# Mutating a minibinder against a bacterial GNAT family N-acetyltransferase

A binder at this site had to cover nonpolar side chains while accommodating the charges and backbone groups among them. The target, a bacterial GNAT family N-acetyltransferase, presented this mixture across a helix, neighbouring strands and a loop.

Target sequence: MRIIPADINDVPKLYQLQLLAFESEAAMIGSRDVPALQETEEDARRDFANWETFKLEDDDGTLIGAIRCRQDTGFIDVGRLMIHPDYRRRGLAQKLLSEVDVLYPDAVKELYTCTKSWSNIKLYEKMGYRAYKEHREDSGLSFVYMRK

Starting minibinder, 67 residues: EDPVAALREQVRRFKERVRRHSTFSPELLRRALRFNFRFWLRTPYADYAGTAFGEELRALALEIFAE

Modelled complex:
């Protein structure tokens, strides 16, 4: 398995993985009103240049995971962590999060997730993230922002 | 301890740690290094502008980011 940079030509595969990976989160929270399921492939293509995206491939070159990050004022914004459902519970999400820590070892990292996504919150806490604020959307969903 | 020397050592350690990562392009490493340097400095460069220490930091930054 390899973690390597993604490029713009990966967007179609990344988008398909995104839809697949976030389906289980939608079931968990009882809503599809999460950004990852609401954006279009064209939105993802337009936004791609604003992020550093890393993809995780198995030994056959199959896309099985991804993460993205970018520099923000005073912190590193981290997001869109996704693992193919068939490859979960193998520490692969932890490997992707750790790649960001290698690149930015001492900077503050920030991410957010739905407050109902308890498995995500547990993973981030295990990786040293701590909740520090919440934001409620008009849809009724609440998101927790976490920093390490 | 010499704070410029400490920053130089921190840059050296970072470069050594990430040198083995084929997933980090030279351009990404330069952007990350520039961000990390500001974070490691802990204060805005402007607080030292016009001082001997500020000139040493400017020289170190030029040396580091010319590579």
């Amino acid at each position: 398995m390899r973690i390597i940079p993604a490029d713009i030509n990966d967007v179609p595969k990344l988008y398909q993985l995104q839809l697949l990976a976030f389906e289980s989160e939608a079931a968990m929270i009882g809503s599809r009103d999460v950004p990852a399921l609401q954006e279009t492939e064209e939105d993802a293509r337009r936004d791609f240049a604003n992020w550093e995206t890393f993809k995780l491939e198995d030994d056959d070159g199959t896309l099985i995971g991804a993460i993205r990050c970018r520099q923000d004022t005073g912190f590193i914004d981290v997001g869109r962590l996704m693992i193919h459902p068939d490859y979960r519970r193998r520490g692969l999400a932890q490997k992707l999060l750790s790649e960001v820590d290698v690149l930015y070892p001492d900077a503050v990292k920030e991410l957010y997730t739905c407050t109902k996504s308890w498995s995500n919150i547990k993973l981030y806490e295990k990786m040293g993230y701590r909740a520090y604020k919440e934001h409620r959307e008009d849809s009724g969903l609440s998101f927790v922002y976490m920093r390490k | 301890e010499d704070p410029v020397a400490a920053l130089r050592e921190q840059v050296r350690r970072f470069k050594e740690r990430v040198r083995r990562h084929s997933t980090f392009s030279p351009e990404l490493l330069r952007r990350a290094l520039r961000f990390n340097f500001r974070f490691w400095l802990r204060t805005p460069y402007a607080d030292y502008a016009g001082t001997a220490f500020g000139e040493e930091l400017r020289a170190l930054a030029l040396e580091i980011f010319a590579e």

All structures and outcomes below were computed predictions, untested by experiment. Each round mutated the reference, meaning the best binder so far.

Initially, Phe14 in the binder's first helix lay against target Leu103 and Pro105. A binder loop carrying His21, Thr23 and Phe24 gathered around target Glu99, and the second helix ran from target Glu52 to Asp106 and Ala107.

## Round 1: p.Phe14Gly and p.Ala32Leu

Predicted affinity following p.Phe14Gly and p.Ala32Leu decreased sharply from the reference. Glycine removed the ring covering target Leu103 and Pro105, while leucine added bulk where the second helix met target Leu103 and Tyr104. No reliable pose emerged, and either mutation could have been responsible.

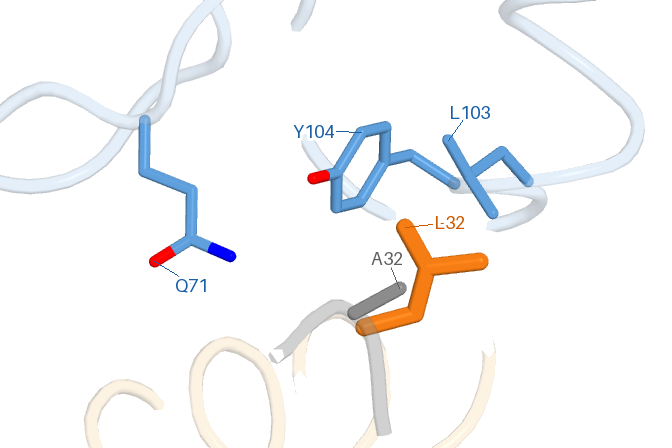
The p.Ala32Leu mutation overlaid on the earlier pose, with the old side chain gray, the new one orange, and target Gln71, Leu103 and Tyr104 blue. In every panel, a dashed line is a polar contact in that particular model; a bond that most other predictions lack is treated as absent in the text.

## Round 2: p.Phe14Ile and p.Val18Arg

For predicted binding, p.Phe14Ile with p.Val18Arg was strongly detrimental. Binder Val18, in the first helix, had only grazed target Val102. Losing the aromatic ring or bringing charge near this nonpolar patch might have hurt, but the variant's placement was too uncertain to tell.

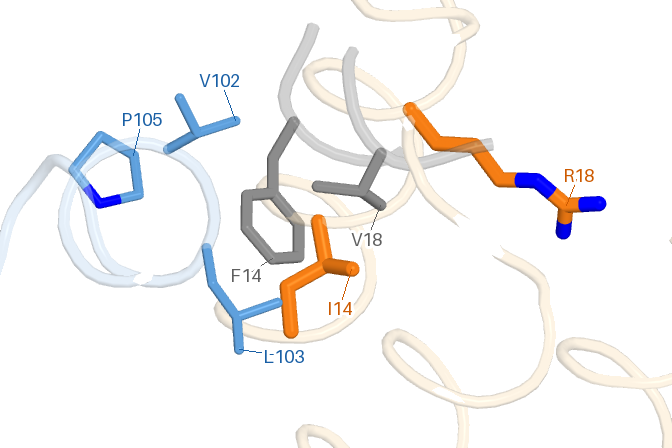
Mutations p.Phe14Ile and p.Val18Arg with target Val102, Leu103 and Pro105.

## Round 3: p.Ser22Glu

With p.Ser22Glu, modelled binding held about steady. Neither side chain at this loop position made a lasting target contact. Binder Phe24 gained target Pro5 but lost Val102, and binder Phe14 lost target Pro105. The reference stayed unchanged.

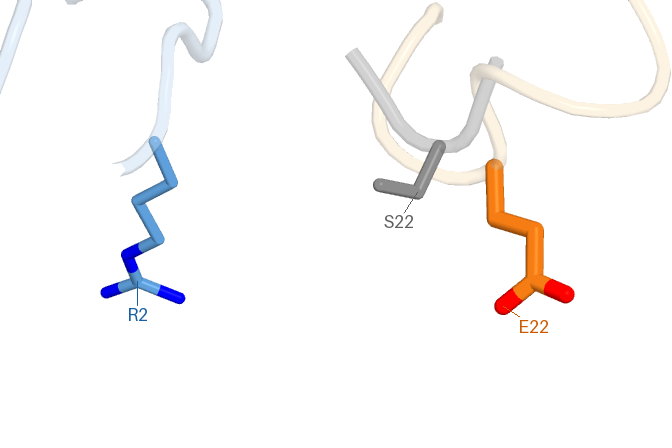
Mutation p.Ser22Glu with target Arg2.

## Round 4: p.Thr23Ser

Predicted affinity increased following p.Thr23Ser, which entered the reference. Threonine had rested against target Ile3, Ile4 and Pro5 and hydrogen-bonded to Glu99. Serine kept that bond, added one to the target's Ile3 backbone, and nestled against its Phe54 and Glu99. Removing the methyl group probably let the hydroxyl settle between both polar partners.

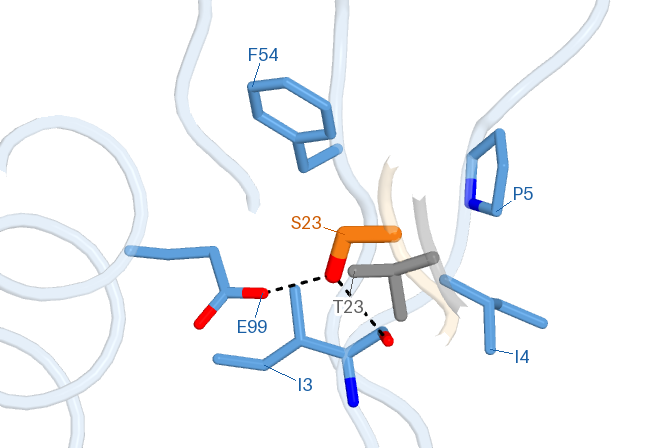
Mutation p.Thr23Ser with target Ile3, Ile4, Pro5, Phe54 and Glu99.

## Round 5: p.Ser23Val and p.Asn36Glu

Together, p.Ser23Val and p.Asn36Glu were highly detrimental to computed binding. Valine lost both of serine's hydrogen bonds and lay against target Ile4 and Pro5. In the second helix, Asn36 had bonded to the target's Leu103 backbone. Glutamate instead bonded to the backbone of target Asp106 and Ala107, approaching Asp106's negative charge. Lost bonds and repulsion may both have contributed.

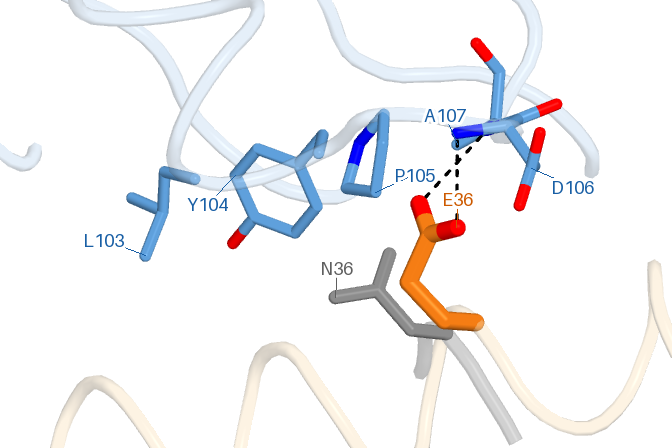
Mutation p.Asn36Glu with target Leu103 through Ala107.

## Round 6: p.Gln10Arg and p.Ser22Glu

When p.Gln10Arg and p.Ser22Glu were tried, modelled binding rose, and both were carried forward. In the first helix, arginine replaced a hydrogen bond to target Asp106 with a salt bridge. Where binder Ser22 had merely brushed the surface, glutamate paired with target Arg2 and touched Ile4. Charge complementarity plausibly helped, although this round did not separate the mutations.

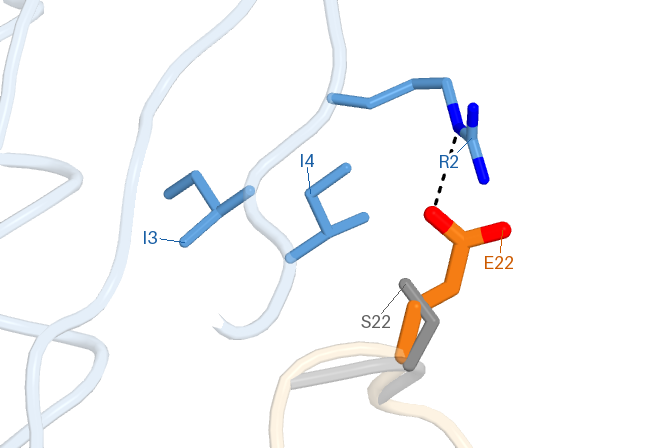
Mutation p.Ser22Glu with target Arg2, Ile3 and Ile4.

## Round 7: p.Phe14Ile, p.Leu28Ile and p.Phe35Ile

Expected affinity decreased greatly following p.Phe14Ile, p.Leu28Ile and p.Phe35Ile. In the second helix, Leu28 had covered target Glu52, Phe54 and Leu103, while Phe35 had met target Gln71, Phe75, Ile76, Tyr104 and Ala107. Three beta-branched replacements may have fitted poorly, but no dependable pose showed how.

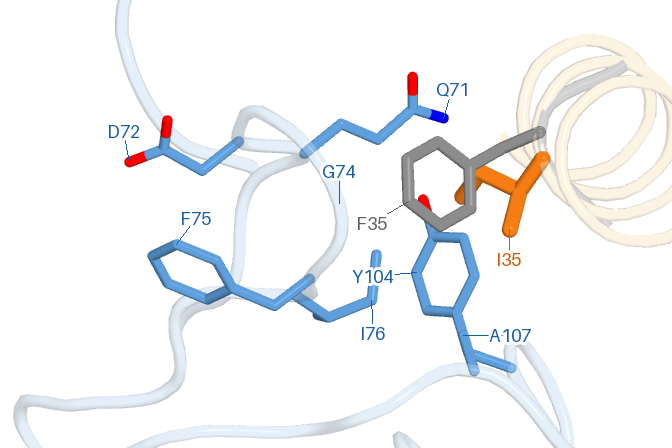
Mutation p.Phe35Ile overlaid on the earlier pose, with target Phe75, Ile76 and Tyr104.

## Round 8: p.Arg10Glu, p.Arg17Gln and p.Phe35Glu

For predicted binding, p.Arg10Glu, p.Arg17Gln and p.Phe35Glu were severely detrimental. They reversed the charge facing target Asp106, shortened a first-helix side chain resting on target Val102, and put a carboxylate in largely nonpolar surroundings. Each was a plausible cause, and the binder could not be placed reliably.

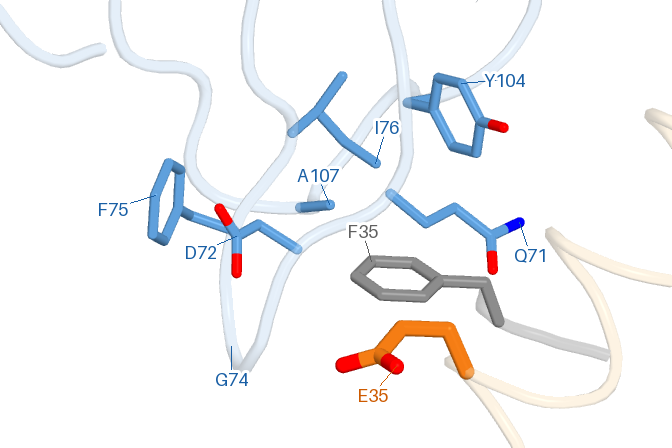
Mutation p.Phe35Glu overlaid on the earlier pose, with target Asp72, Ile76 and Tyr104.

## Round 9: p.Arg10His and p.Phe35Leu

With p.Arg10His and p.Phe35Leu, modelled binding dropped steeply, leaving the complex ill-defined. Histidine, shorter and mostly neutral, was unlikely to preserve the salt bridge to target Asp106. Leucine remained hydrophobic but offered no flat ring to target Ile76 and Tyr104.

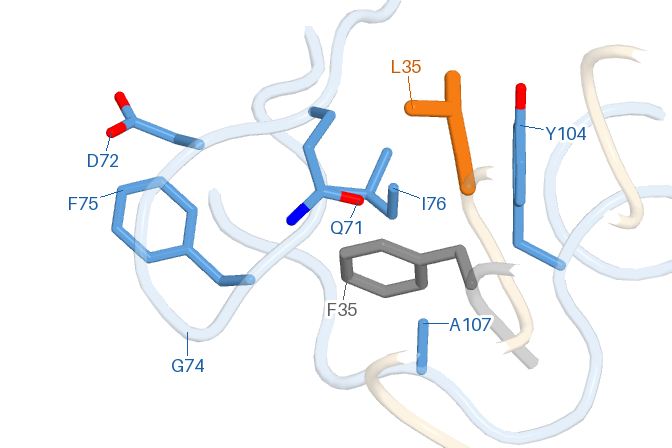
Mutation p.Phe35Leu with target Gln71, Phe75, Ile76 and Tyr104.

## Round 10: p.His21Asp and p.Phe35Leu

Computed affinity decreased sharply following p.His21Asp and p.Phe35Leu. Binder His21 had hydrogen-bonded to target Glu99 and touched Val102, so aspartate probably set acid against acid. No trustworthy pose remained. Although p.Phe35Leu had again accompanied a large loss, its own effect was not isolated.

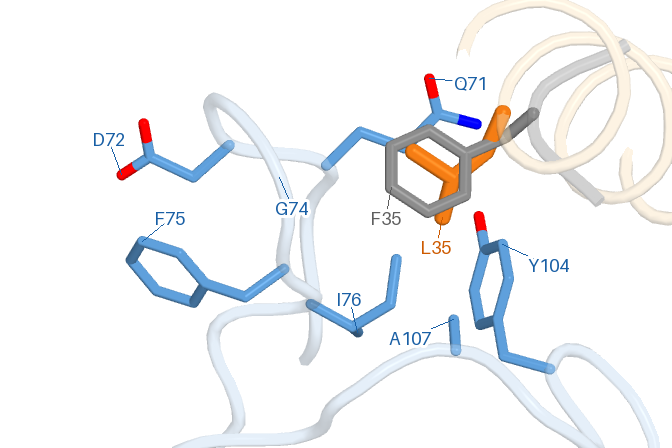
Mutation p.Phe35Leu overlaid on the earlier pose, with target Ile76, Tyr104 and Ala107.

## Round 11: p.Glu22Asp, p.Phe24Met and p.Ala32Gly

The combination of p.Glu22Asp, p.Phe24Met and p.Ala32Gly was very detrimental to predicted binding. Binder Phe24 had spanned target Phe54, Glu99, Val102 and Leu103. Methionine lacked its rigid ring, aspartate had less reach toward target Arg2, and glycine could have loosened the helix. Without a credible pose, these explanations remained conjecture.

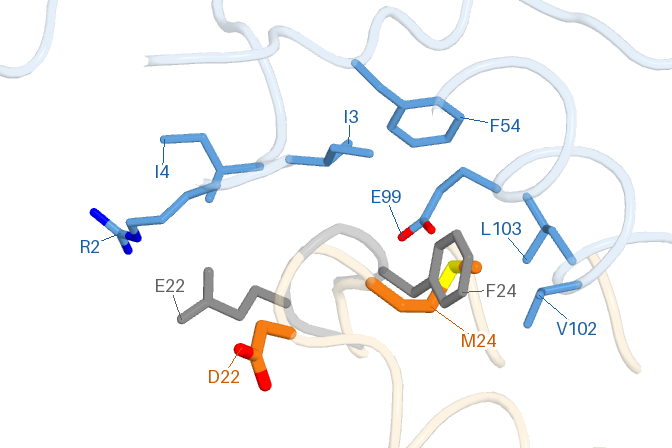
Mutations p.Phe24Met and p.Glu22Asp overlaid on the earlier pose, with target Arg2, Phe54 and Leu103.

## Round 12: p.Phe35Thr and p.Asn36Tyr

When p.Phe35Thr and p.Asn36Tyr were tried, modelled binding dropped heavily. Both original residues had touched target Tyr104. Threonine offered less nonpolar surface, and tyrosine probably could not reproduce asparagine's bond to the target backbone. The new arrangement was unresolved.

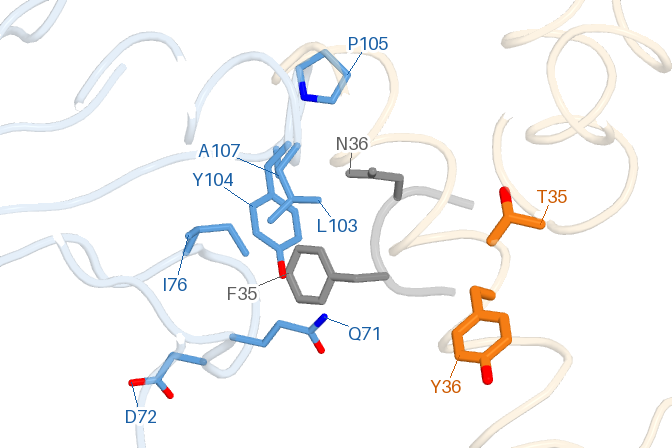
Mutations p.Phe35Thr and p.Asn36Tyr overlaid on the earlier pose, with target Ile76, Leu103 and Tyr104.

## Round 13: p.Phe39Gln, p.Pro44Arg and p.Asp47Pro

Predicted affinity increased following p.Phe39Gln, p.Pro44Arg and p.Asp47Pro, and all three joined the reference. Binder Phe39 had touched target Ala107; glutamine also reached Asp106, perhaps suiting that polar edge. Binder positions 44 and 47 made no persistent target contact before or after. Removing a helical proline and adding one in a loop might have helped the fold, but no single mutation could be credited.

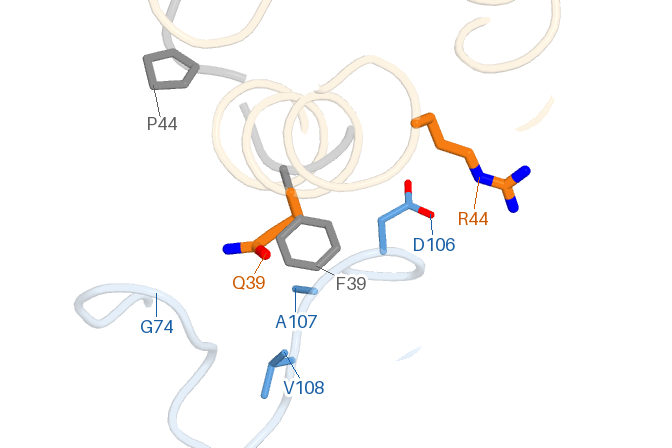
Mutations p.Phe39Gln and p.Pro44Arg with target Gly74, Asp106, Ala107 and Val108.

## Round 14: p.Ala32Leu

Alone, p.Ala32Leu was strongly detrimental to expected binding, and no convincing pose was found. Alanine's methyl group had fitted against target Leu103 and Tyr104, apparently leaving no room for leucine. This mutation might therefore have sufficed to cause the loss in round 1.

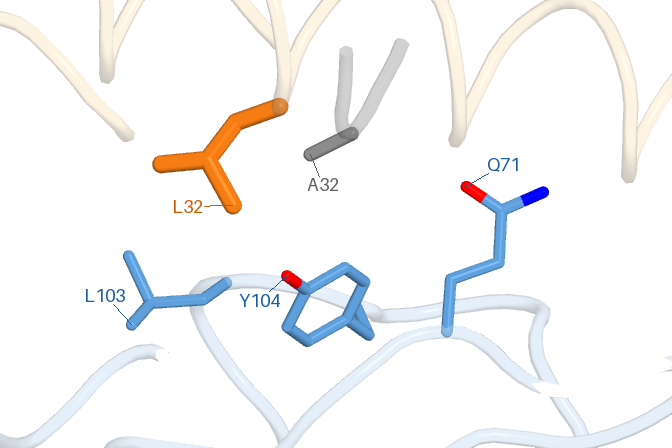
Mutation p.Ala32Leu with target Gln71, Leu103 and Tyr104.

## Round 15: p.Ser23Tyr

With p.Ser23Tyr, modelled binding dropped sharply. Tyrosine hydrogen-bonded to target Arg2 and touched Ile4, but forfeited serine's bonds to target Ile3 and Glu99. Binder Glu22 also lost its contacts, and His21 its packing against target Glu99, suggesting that the ring displaced the loop.

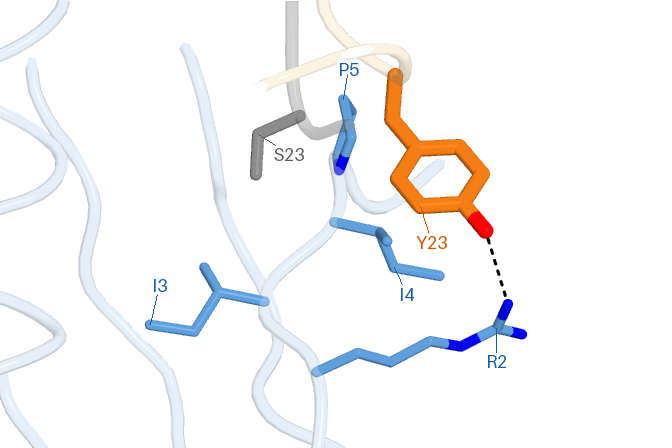
Mutation p.Ser23Tyr with target Arg2 through Pro5, the old binder overlaid on the new pose.

## Round 16: p.Glu22Gln

Predicted affinity was roughly maintained following p.Glu22Gln, and the reference kept glutamate. Glutamine lost the salt bridge to target Arg2 and only skimmed that strand. The bridge thus seemed dispensable, which agreed with round 3 and pointed indirectly to binder Arg10 for the gain in round 6.

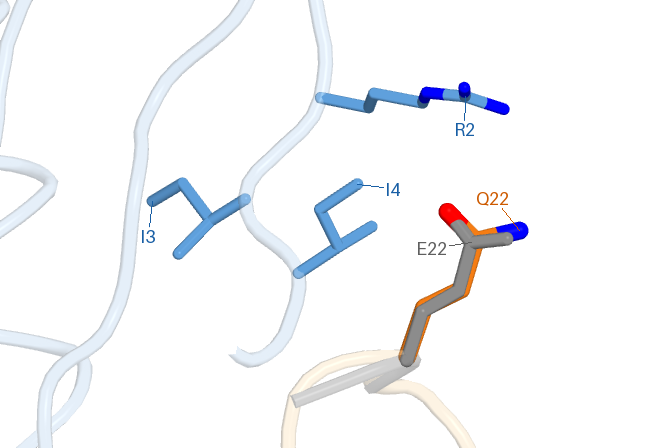
Mutation p.Glu22Gln with target Arg2, Ile3 and Ile4.

## Round 17: p.Asn36Trp

For computed binding, p.Asn36Trp was detrimental. Tryptophan leaned on target Asp106, giving up the bond to the target's Leu103 backbone and the contact with Tyr104. Binder Phe14 also lost target Leu103. Added bulk apparently could not replace a well-placed amide.

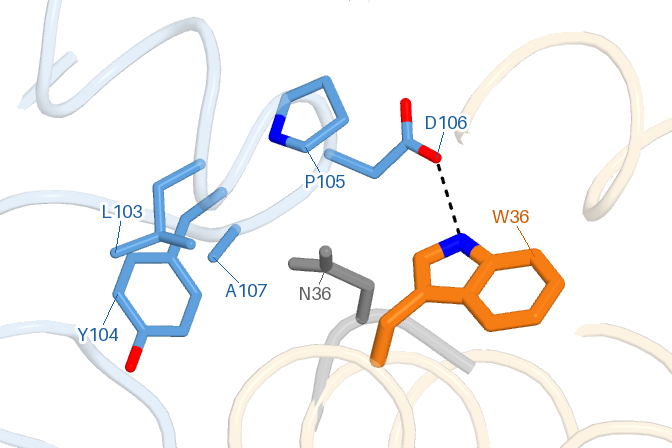
Mutation p.Asn36Trp with target Leu103 through Ala107.

## Round 18: p.Glu22Ile and p.Ala32Leu

When p.Glu22Ile and p.Ala32Leu were tried, modelled binding fell far below the reference, with no settled pose. Isoleucine could not form a salt bridge with target Arg2, but p.Ala32Leu alone had already caused a large loss, making crowding at target Leu103 and Tyr104 the simpler explanation.

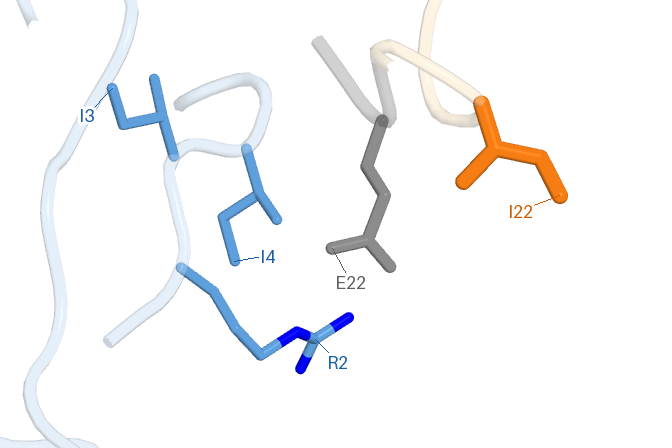
Mutation p.Glu22Ile overlaid on the earlier pose, with target Arg2, Ile3 and Ile4.

## Round 19: p.Ser23Leu

Predicted affinity decreased greatly following p.Ser23Leu. Leucine lay against target Ile4, Pro5 and Phe54 but made neither of serine's hydrogen bonds. Binder His21 and Glu22 lost the same contacts as in round 15, again suggesting that this position needed a small hydroxyl-bearing residue.

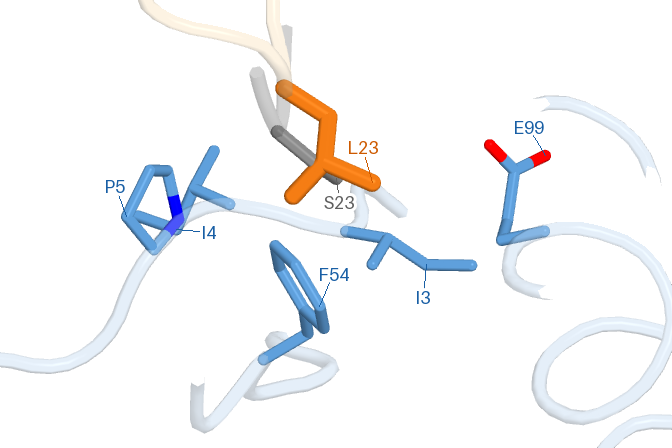
Mutation p.Ser23Leu with target Ile3, Ile4, Pro5, Phe54 and Glu99.

## What the predictions favored

The best design came from round 13: EDPVAALRERVRRFKERVRRHESFSPELLRRALRFNFRQWLRTRYAPYAGTAFGEELRALALEIFAE

It carried p.Gln10Arg, p.Ser22Glu, p.Thr23Ser, p.Phe39Gln, p.Pro44Arg and p.Asp47Pro. Its predicted binding was far better than the starting design's, and its interface was modelled with confidence.

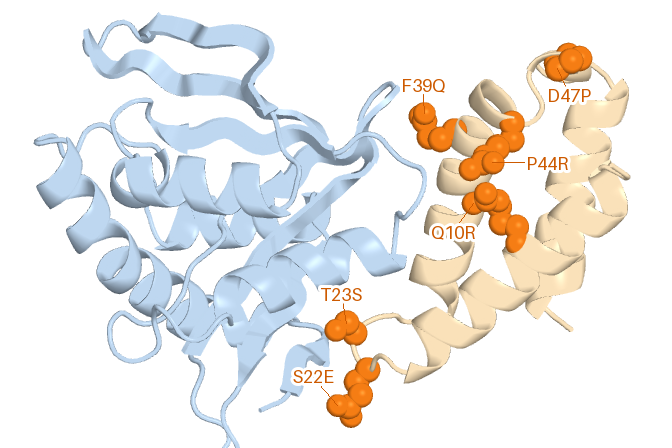
The final complex, with the target pale blue, the binder pale orange, and side chains differing from the start as orange spheres.

The predictions favored a nonpolar centre, with binder Phe14, Phe24 and Leu28 around target Leu103, and binder Phe35 against target Ile76 and Tyr104. Every variant replacing one of these fared much worse, although always with other mutations present. Single mutations gave firmer support for three compact binder residues: Ala32 against target Leu103 and Tyr104, Ser23 bonding to target Ile3 and Glu99, and Asn36 bonding to the target's Leu103 backbone.

Around that centre, the favored design paired binder Arg10 with target Asp106, binder His21 with target Glu99, and the never-mutated binder Arg31 with target Glu52. Binder position 22 tolerated several polar residues, and position 39 accepted glutamine. The predictions argued against bulk at binder positions 23, 32 and 36 and, less directly, against removing the central aromatic rings or placing acids beside target Glu99 and Asp106.